The target is dUTPase from Bacillota.

Target sequence: MDKLEKIFYLQKKLDDKIIQQRNVEFDLEIWIEKEVLAIISELAELLNETNFKWWKNPKKIDNSAIKGEIIDVFHFVISICLKVGITPQELYDAYLDKNKENILRQEGLTEKKGYSLNE

Starting nanobody, numbered sequentially along the chain: EVQLLESGGGEVQPGGSLRLSCAASGFTISNYYLSWYRQAPGKQREWVSVILPSGSTDYAESVKGRFTISRDNAKNTLYLQMSSLRAEDTAVYYCTSDRPVGYPYGSDFEYWGQGTLVTVKP

The two are predicted to dock like this:
Amino acid sequence: MDKLEKIFYLQKKLDDKIIQQRNVEFDLEIWIEKEVLAIISELAELLNETNFKWWKNPKKIDNSAIKGEIIDVFHFVISICLKVGITPQELYDAYLDKNKENILRQEGLTEKKGYSLNE
Amino acid sequence: EVQLLESGGGEVQPGGSLRLSCAASGFTISNYYLSWYRQAPGKQREWVSVILPSGSTDYAESVKGRFTISRDNAKNTLYLQMSSLRAEDTAVYYCTSDRPVGYPYGSDFEYWGQGTLVTVKP
């Protein structure tokens, strides 16, 4: 089992366990809303690990805490993928396509038509 | 009608081998998560192994290296090859199918067989 397939499978097992233990029944739209709110909450936790509050004294940055919050966000992203029916293969392929498009867009923004001739 | 029918259980000596079969009807197994579970007397049901549509597999730590999950999509059948059997492997074994890969949550695709008994003599 490759690493991406393993991540999806383990997330599926976790989600199924939580649903069973909490006896939760939501439709898809409600699931998406709740999981997005969870991501927003984890992003707020991530921000709290920075010195973004200009009115407070700076604190020492804890890289381990930052990594932890990023992994928490990632769990919810994978959970949403499972809920909407995105497969590991679909995620991988879509990432490759968007990455290629993004690189081409950057090349178009930095390479103007006739760059050496555009004066 | 959806059915999963396990077979191949029986009595075996320690260190022996058995192959369990799970014939599926009423659906095509190729796009499903397919798993084996087992339940020993007086214990909770426990996960044993999974095979994905890609052919990727995973196993519970207690059976790694001894059990092999496989499937034959043309025969619509899931298998569990068990070797180096121990007394602790004695249980009713169930095959299951779960939500097809790529289908949203809340779909009613989980199916369970009735089980086949494996007894490993002490």
């Amino acid at each position: 089992m490759d690493k991406l397939e393993k991540i999806f499978y383990l997330q599926k097992k976790l989600d199924d366990k939580i649903i069973q233990q909490r006896n939760v029944e939501f439709d898809l739209e409600i699931w998406i809303e709740k999981e997005v709110l969870a991501i927003i909450s984890e992003l707020a936790e991530l921000l709290n690990e920075t010195n973004f509050k200009w009115w407070k004294n700076p604190k020492k940055i804890d890289n381990s805490a930052i990594k932890g919050e990023i992994i928490d966000v990632f769990h919810f992203v994978i959970s949403i993928c499972l809920k909407v029916g995105i497969t590991p293969q679909e995620l991988y392929d879509a990432y490759l396509d968007k990455n290629k498009e993004n690189i081409l867009r950057q090349e178009g923004l930095t390479e103007k038509k006739g760059y050496s001739l555009n004066e | 009608e959806v059915q999963l029918l396990e077979s191949g259980g029986g009595e075996v000596q320690p260190g022996g081998s058995l192959r369990l079969s799970c014939a599926a009807s009423g659906f095509t197994i190729s796009n499903y998560y397919l798993s084996w579970y087992r339940q020993a007397p007086g214990k909770q049901r426990e996960w044993v192994s999974v095979i994905l549509p890609s052919g990727s597999t995973d196993y519970a730590e207690s059976v790694k290296g001894r059990f092999t999950i496989s499937r034959d999509n043309a025969k619509n059948t899931l298998y569990l090859q068990m070797s180096s059997l121990r007394a602790e492997d004695t249980a009713v074994y169930y095959c299951t199918s779960d939500r097809p890969v790529g289908y949203p949550y809340g779909s009613d695709f989980e199916y369970w067989g009735q089980g086949t008994l494996v007894t490993v003599k002490p």

Every structure and outcome here is a computer prediction, and none comes from a binding experiment.

The first design makes the swap Arg99→Lys in the binder's CDR3 loop, and the modelled interface improves. The starting nanobody cannot be placed reliably on the target, whereas this one settles with the backbone of Lys99 hydrogen-bonded to target Lys12. Both side chains are positive and the bond uses the main chain, so the contact doesn't explain the preference for lysine. This becomes the working design.

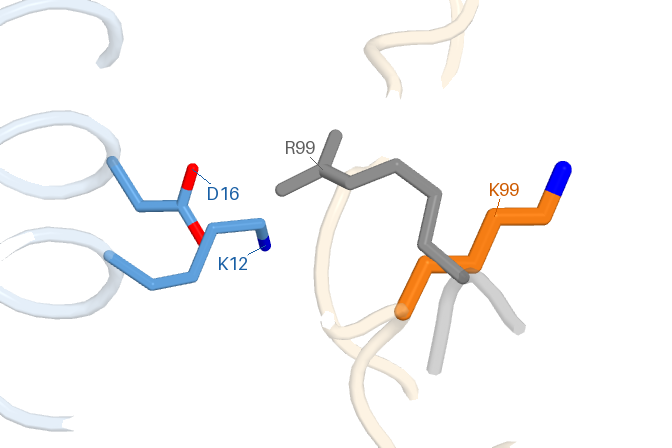
Arg99→Lys beside target Lys12 and Asp16, with the old side chain in gray, the new one in orange and target residues in blue. These views use one predicted model apiece and draw its polar contacts as dashes; only those that persist from model to model count as bonds in the text.

With Tyr103→His, also in CDR3, the score is about level. The tyrosine rests against target Lys83, while the smaller, more polar histidine finds no lasting partner. That packing seems to be worth little at this stage, and the working design keeps its tyrosine.

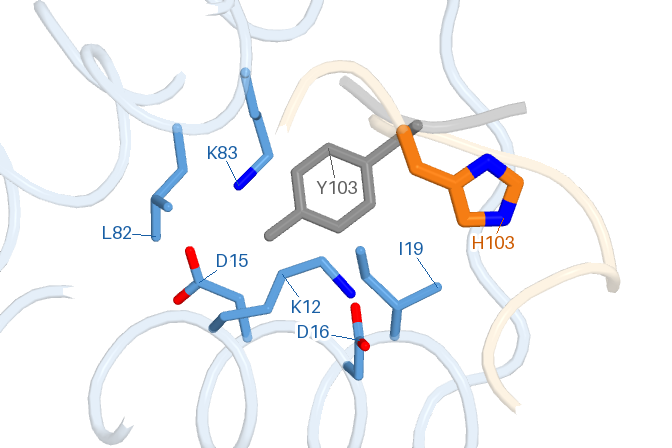
Tyr103→His among target Lys12, Asp15, Asp16, Ile19, Leu82 and Lys83.

Pairing Pro100→Ala with Tyr105→Pro in CDR3 leaves the modelled interface about as good as before. Binder residue 100 only grazes target Lys12 and Leu82 either way. Proline at 105 gives up a faint contact with target Asp27, whose backbone now hydrogen-bonds to binder Tyr103. These small changes may offset each other, and neither swap is kept.

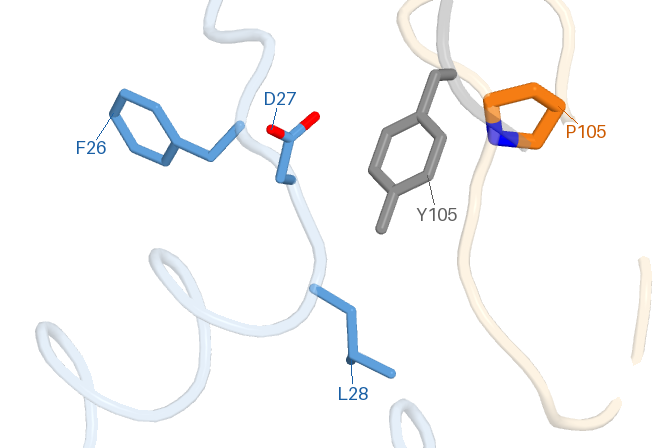
Tyr105→Pro near target Phe26, Asp27 and Leu28.

A design with Tyr103→Glu and Phe109→Val is expected to be a much weaker binder. The two CDR3 rings lie against target Lys83 and Ile19 respectively, and without them the nanobody has no dependable placement. Losing so much aromatic surface at once may be the cause, though the blame can't be divided. Both swaps are dropped.

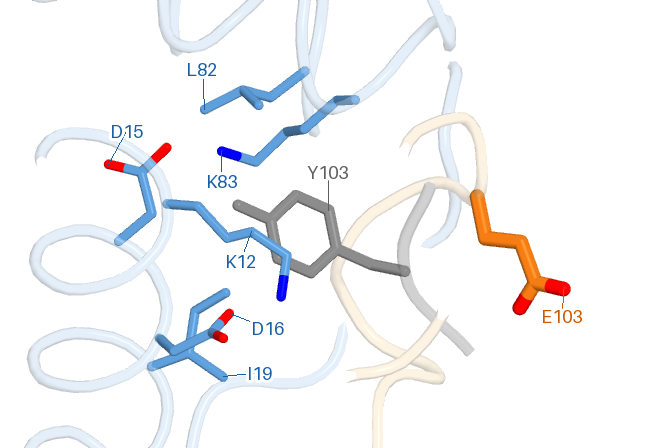
Tyr103→Glu laid onto the earlier design's pose, with target residues including Asp16, Ile19 and Lys83.

Combining Ser56→Tyr in CDR2 with Tyr103→Asp is inferior by the score, and the model no longer settles on a binding position. In the working design, which stays as it is, Ser56 touches target Met1 and hydrogen-bonds to target Glu5. A tyrosine could be too long to make that bond, and aspartate at 103 has little surface to offer target Lys83. Either swap might be responsible.

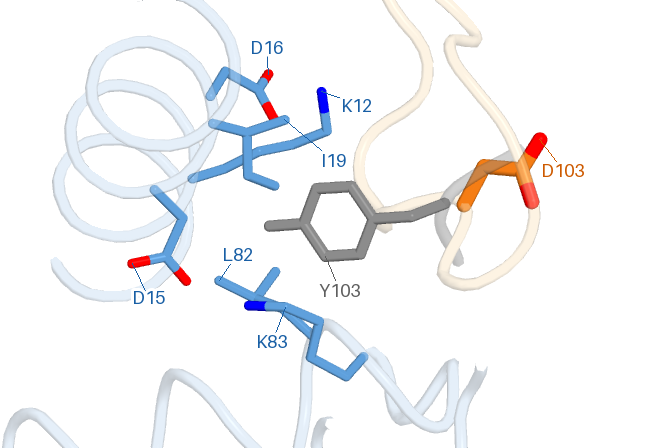
Tyr103→Asp with target residues including Asp15, Asp16 and Lys83.

Tyr105→Phe together with Phe109→Ala makes little difference to predicted binding. Where binder Tyr105 skims target Asp27, the more hydrophobic phenylalanine nestles against target Trp31 and Lys83, and the backbone of binder Gly106 gains a hydrogen bond to target Asp16. Meanwhile, alanine at 109 loses the packing against target Ile19 and only brushes Lys12. Gains and losses appear to cancel, and the pair is set aside.

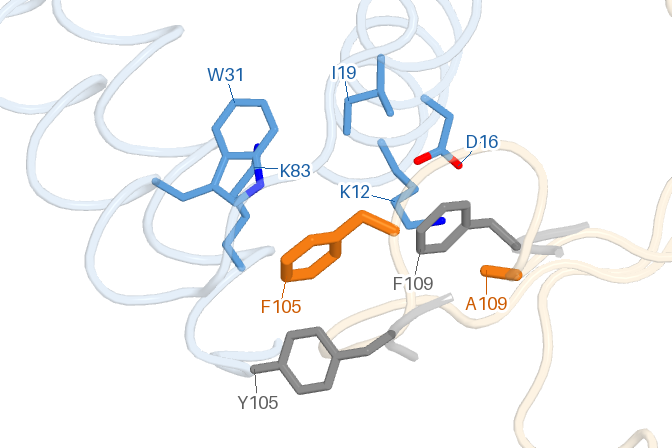
Tyr105→Phe and Phe109→Ala near target Lys12, Asp16, Ile19, Trp31 and Lys83, with the old binder laid onto the new pose.

When Ser56→Tyr comes with Tyr103→Gln, the modelled interface deteriorates sharply. No trustworthy pose remains to replace the contacts of binder Ser56 with target Met1 and Glu5, or of binder Tyr103 with target Lys83. Both designs carrying Tyr56 fare badly, which casts suspicion on it, but both also remove the ring at 103. Neither swap goes forward.

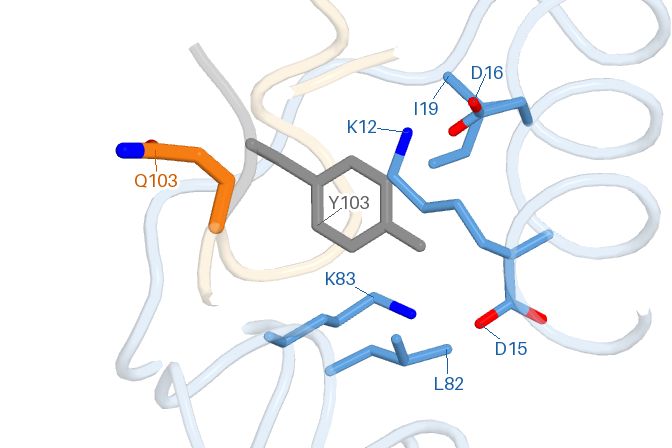
Tyr103→Gln laid onto the earlier design's pose, with target residues including Ile19, Leu82 and Lys83.

The single CDR2 swap Ser54→Gly is expected to give a weaker binder. Ser54 hydrogen-bonds to target Glu5, and with glycine the pose becomes uncertain. A hydroxyl is a good partner for a carboxylate, so its loss is a likely cause, although glycine may also loosen the loop. The serine stays.

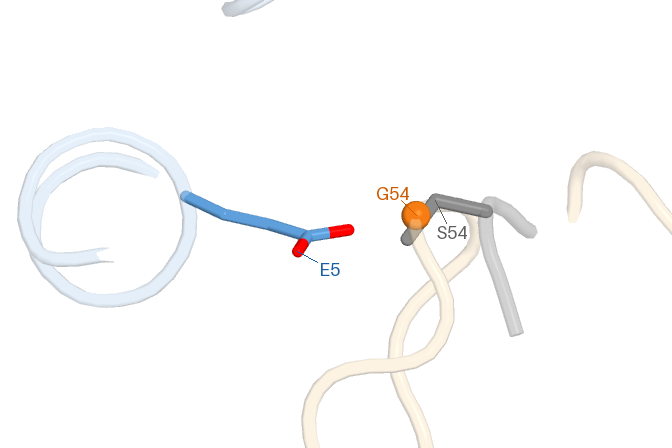
Ser54→Gly beside target Glu5.

Asp98→Tyr, in CDR3, is far inferior by the score. The aspartate forms salt bridges with target Lys12 and Lys13, neighbours on a helix, which apparently outweigh the like charge of target Asp16 close by. A bulky, neutral tyrosine cannot make those bridges, and the nanobody loses its defined position. The working design retains Asp98.

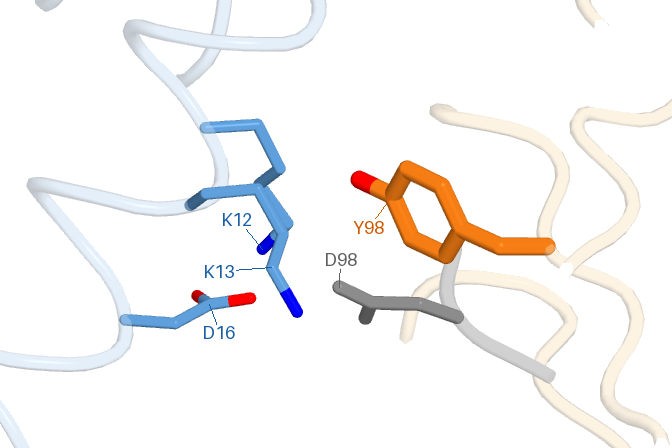
Asp98→Tyr facing target Lys12, Lys13 and Asp16.

After Gly106→Lys, the modelled interface is essentially no better or worse. A lysine could in principle pair with target Glu25, but like the glycine it makes only glancing contact. An opposite charge nearby does not guarantee a salt bridge, and the swap is not adopted.

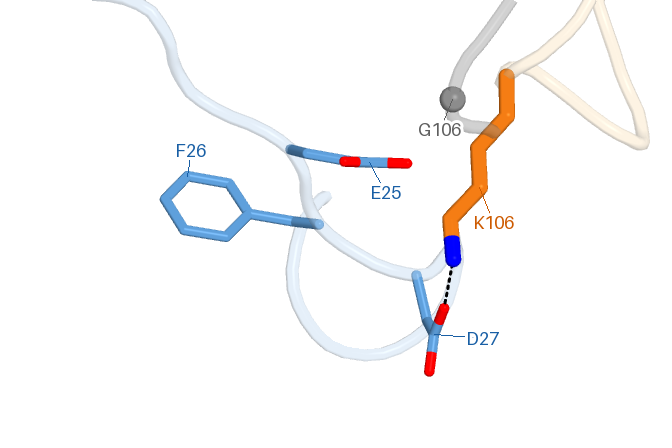
Gly106→Lys near target Glu25, Phe26 and Asp27, with the old binder laid onto the new pose.

A design with Pro100→Ala and Val101→Tyr is expected to be a much stronger binder. Alanine, like proline, only brushes target Lys12 and Leu82. Tyrosine keeps the valine's contacts with target Leu82 and Gly85 and extends to Thr87 and Pro88, while binder Tyr105 gains a hydrogen bond to target Asp15. A broad ring covering this loop and the adjoining helix ends is the likelier source of the gain, since Ala100 appeared earlier in a neutral pair, but Tyr101 is not tested alone. Both swaps join the working design.

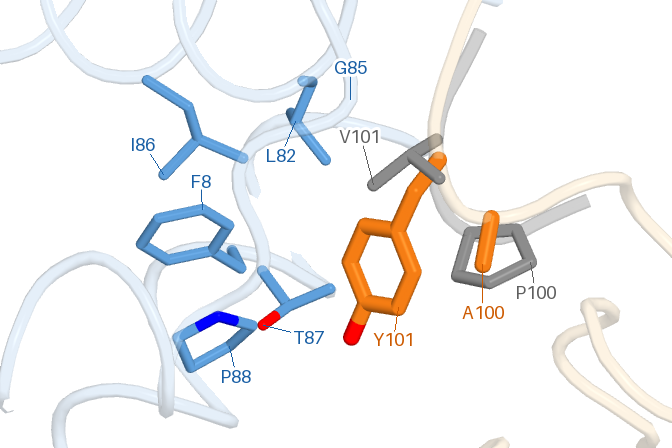
Val101→Tyr and Pro100→Ala with target Phe8, Leu82 and Gly85 through Pro88.

With Gly102→Leu and Tyr103→Asn, the modelled interface deteriorates badly. In the working design, these two binder residues form backbone-to-backbone hydrogen bonds with target Leu82 and Lys83. Tyr103 now also lies along target Asp27 and Leu28 and bonds to the backbone of Phe26. The variant cannot be placed with confidence, perhaps because leucine obstructs the close approach of the main chains, or because asparagine lacks tyrosine's reach. It is discarded.

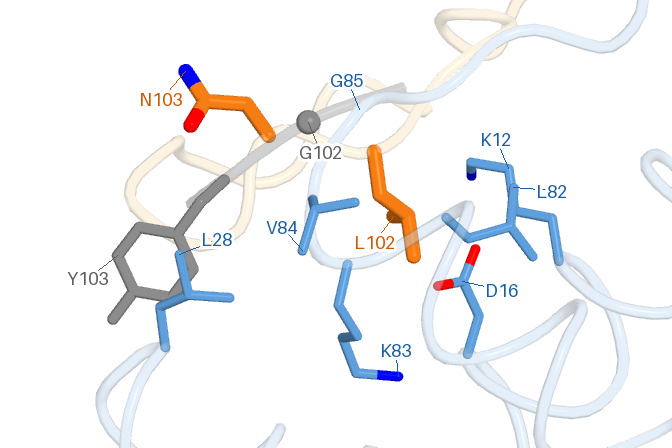
Gly102→Leu and Tyr103→Asn with target residues including Leu28, Leu82 and Lys83.

Tyr105→Thr plus Gly106→Ala comes out about even by the score. Binder Tyr105 at this point contacts target Lys12, Asp15, Ile19, Leu82 and Lys83, whereas threonine just reaches Glu25. Binder residue 106 trades light contact with target Asp16 and Ile19 for a backbone hydrogen bond to Glu25. Binder Tyr103 loses its bond to target Phe26 but settles against Trp31 and Lys83, and binder Pro104 also meets that lysine. The loop seems to compensate by rearranging, and the working design is unchanged.

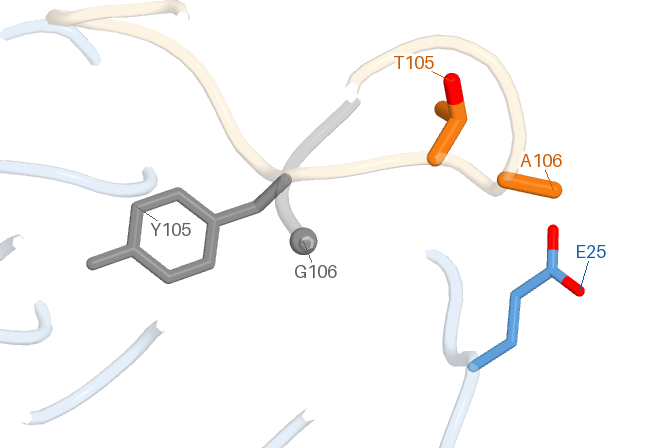
Tyr105→Thr and Gly106→Ala beside target Glu25, with the old binder laid onto the new pose.

Tyr105→Pro with Ser107→Tyr is superior by the score. Proline gives up the broad contacts of Tyr105, including its hydrogen bond to target Asp15, and only skims target Ile19. At 107, however, the serine's marginal contact with target Asp16, Ile19 and Gln20 turns into firm packing. A flat ring plausibly suits this helix face, and proline may stiffen the loop, though their contributions aren't separated. Both are carried forward.

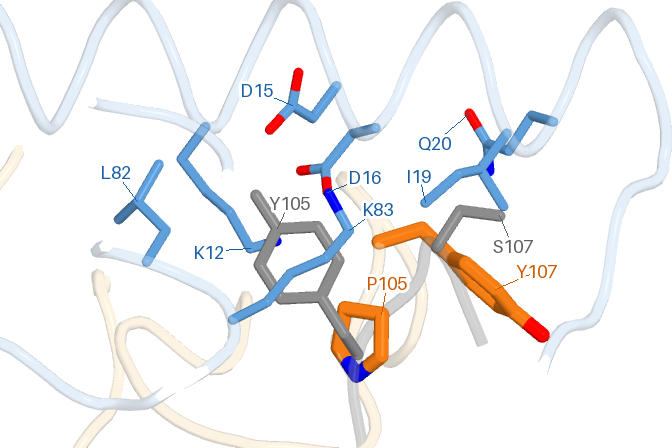
Tyr105→Pro and Ser107→Tyr with target residues including Asp15, Asp16, Ile19 and Gln20.

Tyr33→Asn in CDR1 and Thr57→Leu in CDR2 give what is expected to be a far weaker binder. Tyr33 leans on target Tyr9 and Lys12, but asparagine reaches only Tyr9, and residue 57 hardly meets target Met1 in either form. Binder Leu52 gains contact with target Tyr9, as does binder Tyr107 with target Glu25 and Phe26. Yet CDR3 loses the Asp98 salt bridge to target Lys12, the Tyr101 contact with target Gly85 and the Tyr103 backbone bond to target Lys83. The pair seems to shift the nanobody's footing and is not kept.

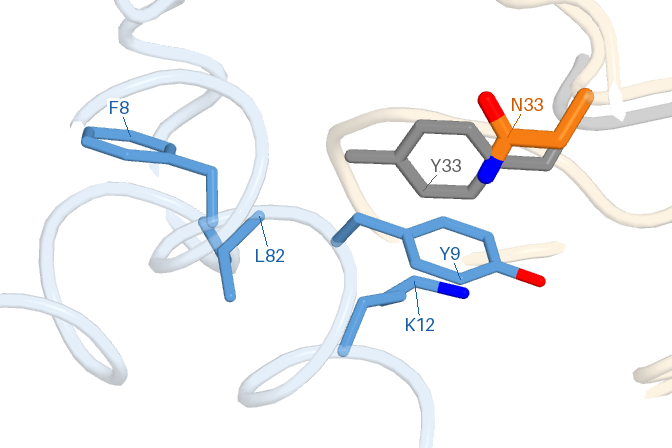
Tyr33→Asn beside target Phe8, Tyr9, Lys12 and Leu82.

Under Tyr33→Trp and Leu52→Phe, the modelled interface deteriorates greatly. Tryptophan keeps target Tyr9 but exchanges Lys12 for Phe8, and phenylalanine keeps target Glu5 but exchanges Met1 for Tyr9. Binder Ser56 also parts from target Met1, and the backbone bonds from binder Lys99 and Gly102 to target Lys12 and Leu82 disappear. The larger rings may hold the surfaces apart. Both swaps are dropped.

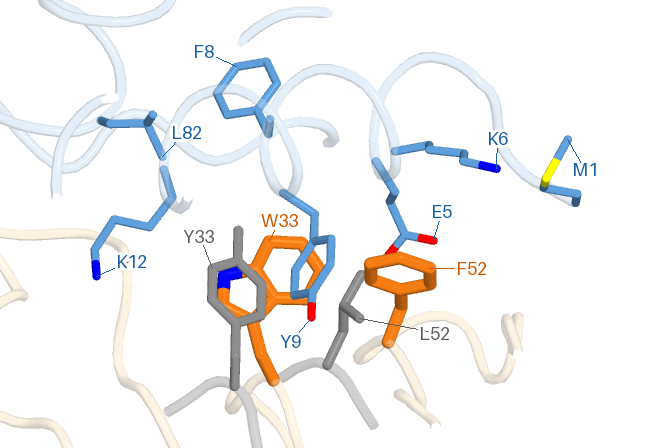
Tyr33→Trp and Leu52→Phe with target residues including Met1, Glu5, Phe8, Tyr9 and Lys12.

A design carrying Asp98→Arg and Gly106→Ser is far inferior by the score, and its binding position is unresolved. Arginine puts a positive charge where aspartate paired with target Lys12 and Lys13, so repulsion is a reasonable guess. Serine may contribute too, because binder Gly106 now makes a backbone hydrogen bond to target Lys12. The working design stands.

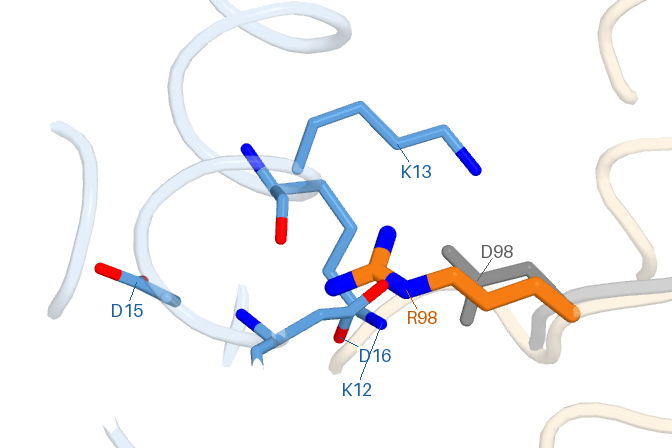
Asp98→Arg laid onto the earlier design's pose, with target Lys12, Lys13, Asp15 and Asp16.

The best design overall carries Arg99→Lys, Pro100→Ala, Val101→Tyr, Tyr105→Pro and Ser107→Tyr. It is expected to be a much stronger binder than the starting nanobody, although its interface is predicted with only moderate confidence.

Final sequence: EVQLLESGGGEVQPGGSLRLSCAASGFTISNYYLSWYRQAPGKQREWVSVILPSGSTDYAESVKGRFTISRDNAKNTLYLQMSSLRAEDTAVYYCTSDKAYGYPPGYDFEYWGQGTLVTVKP

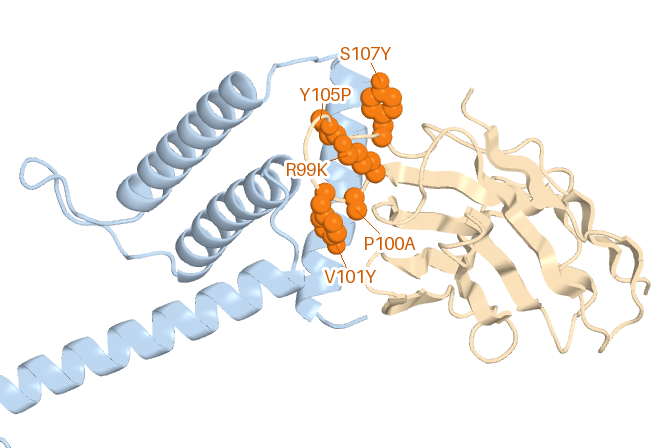
The whole final complex, with the target in pale blue, the binder in pale orange and side chains that differ from the start as orange spheres.

Against this target, the predictions favor a CDR3 that spreads aromatic rings across the surface. Binder Tyr101 covers target Leu82, Gly85, Thr87 and Pro88, binder Tyr103 lies by target Phe26 through Leu28, and binder Tyr107 rests on the helix bearing target Asp16, Ile19 and Gln20. They also favor acidic partners for the target's lysines, with binder Asp98 bridging to Lys12 and Lys13 and binder Asp108 to Lys13. Lysine is preferred to arginine at 99, and the backbones of binder residues 99, 102, 103, 106 and 108 fasten the loop with hydrogen bonds.

Outside CDR3, the models favor small hydroxyl side chains at binder positions 54 and 56 for target Glu5, a leucine at 52 against target Met1 and Glu5, and a tyrosine at 33 against target Tyr9 and Lys12.

The clearest changes to avoid are removing the binder's acid at 98 or its hydroxyl at 54. On the evidence of paired swaps only, the predictions also disfavor extra bulk at 52, 56 or 102, resizing residue 33, and non-aromatic residues at 103. Positions 100 and 105 are more forgiving, and appear able to take quite different side chains as long as the loop around them keeps its hold.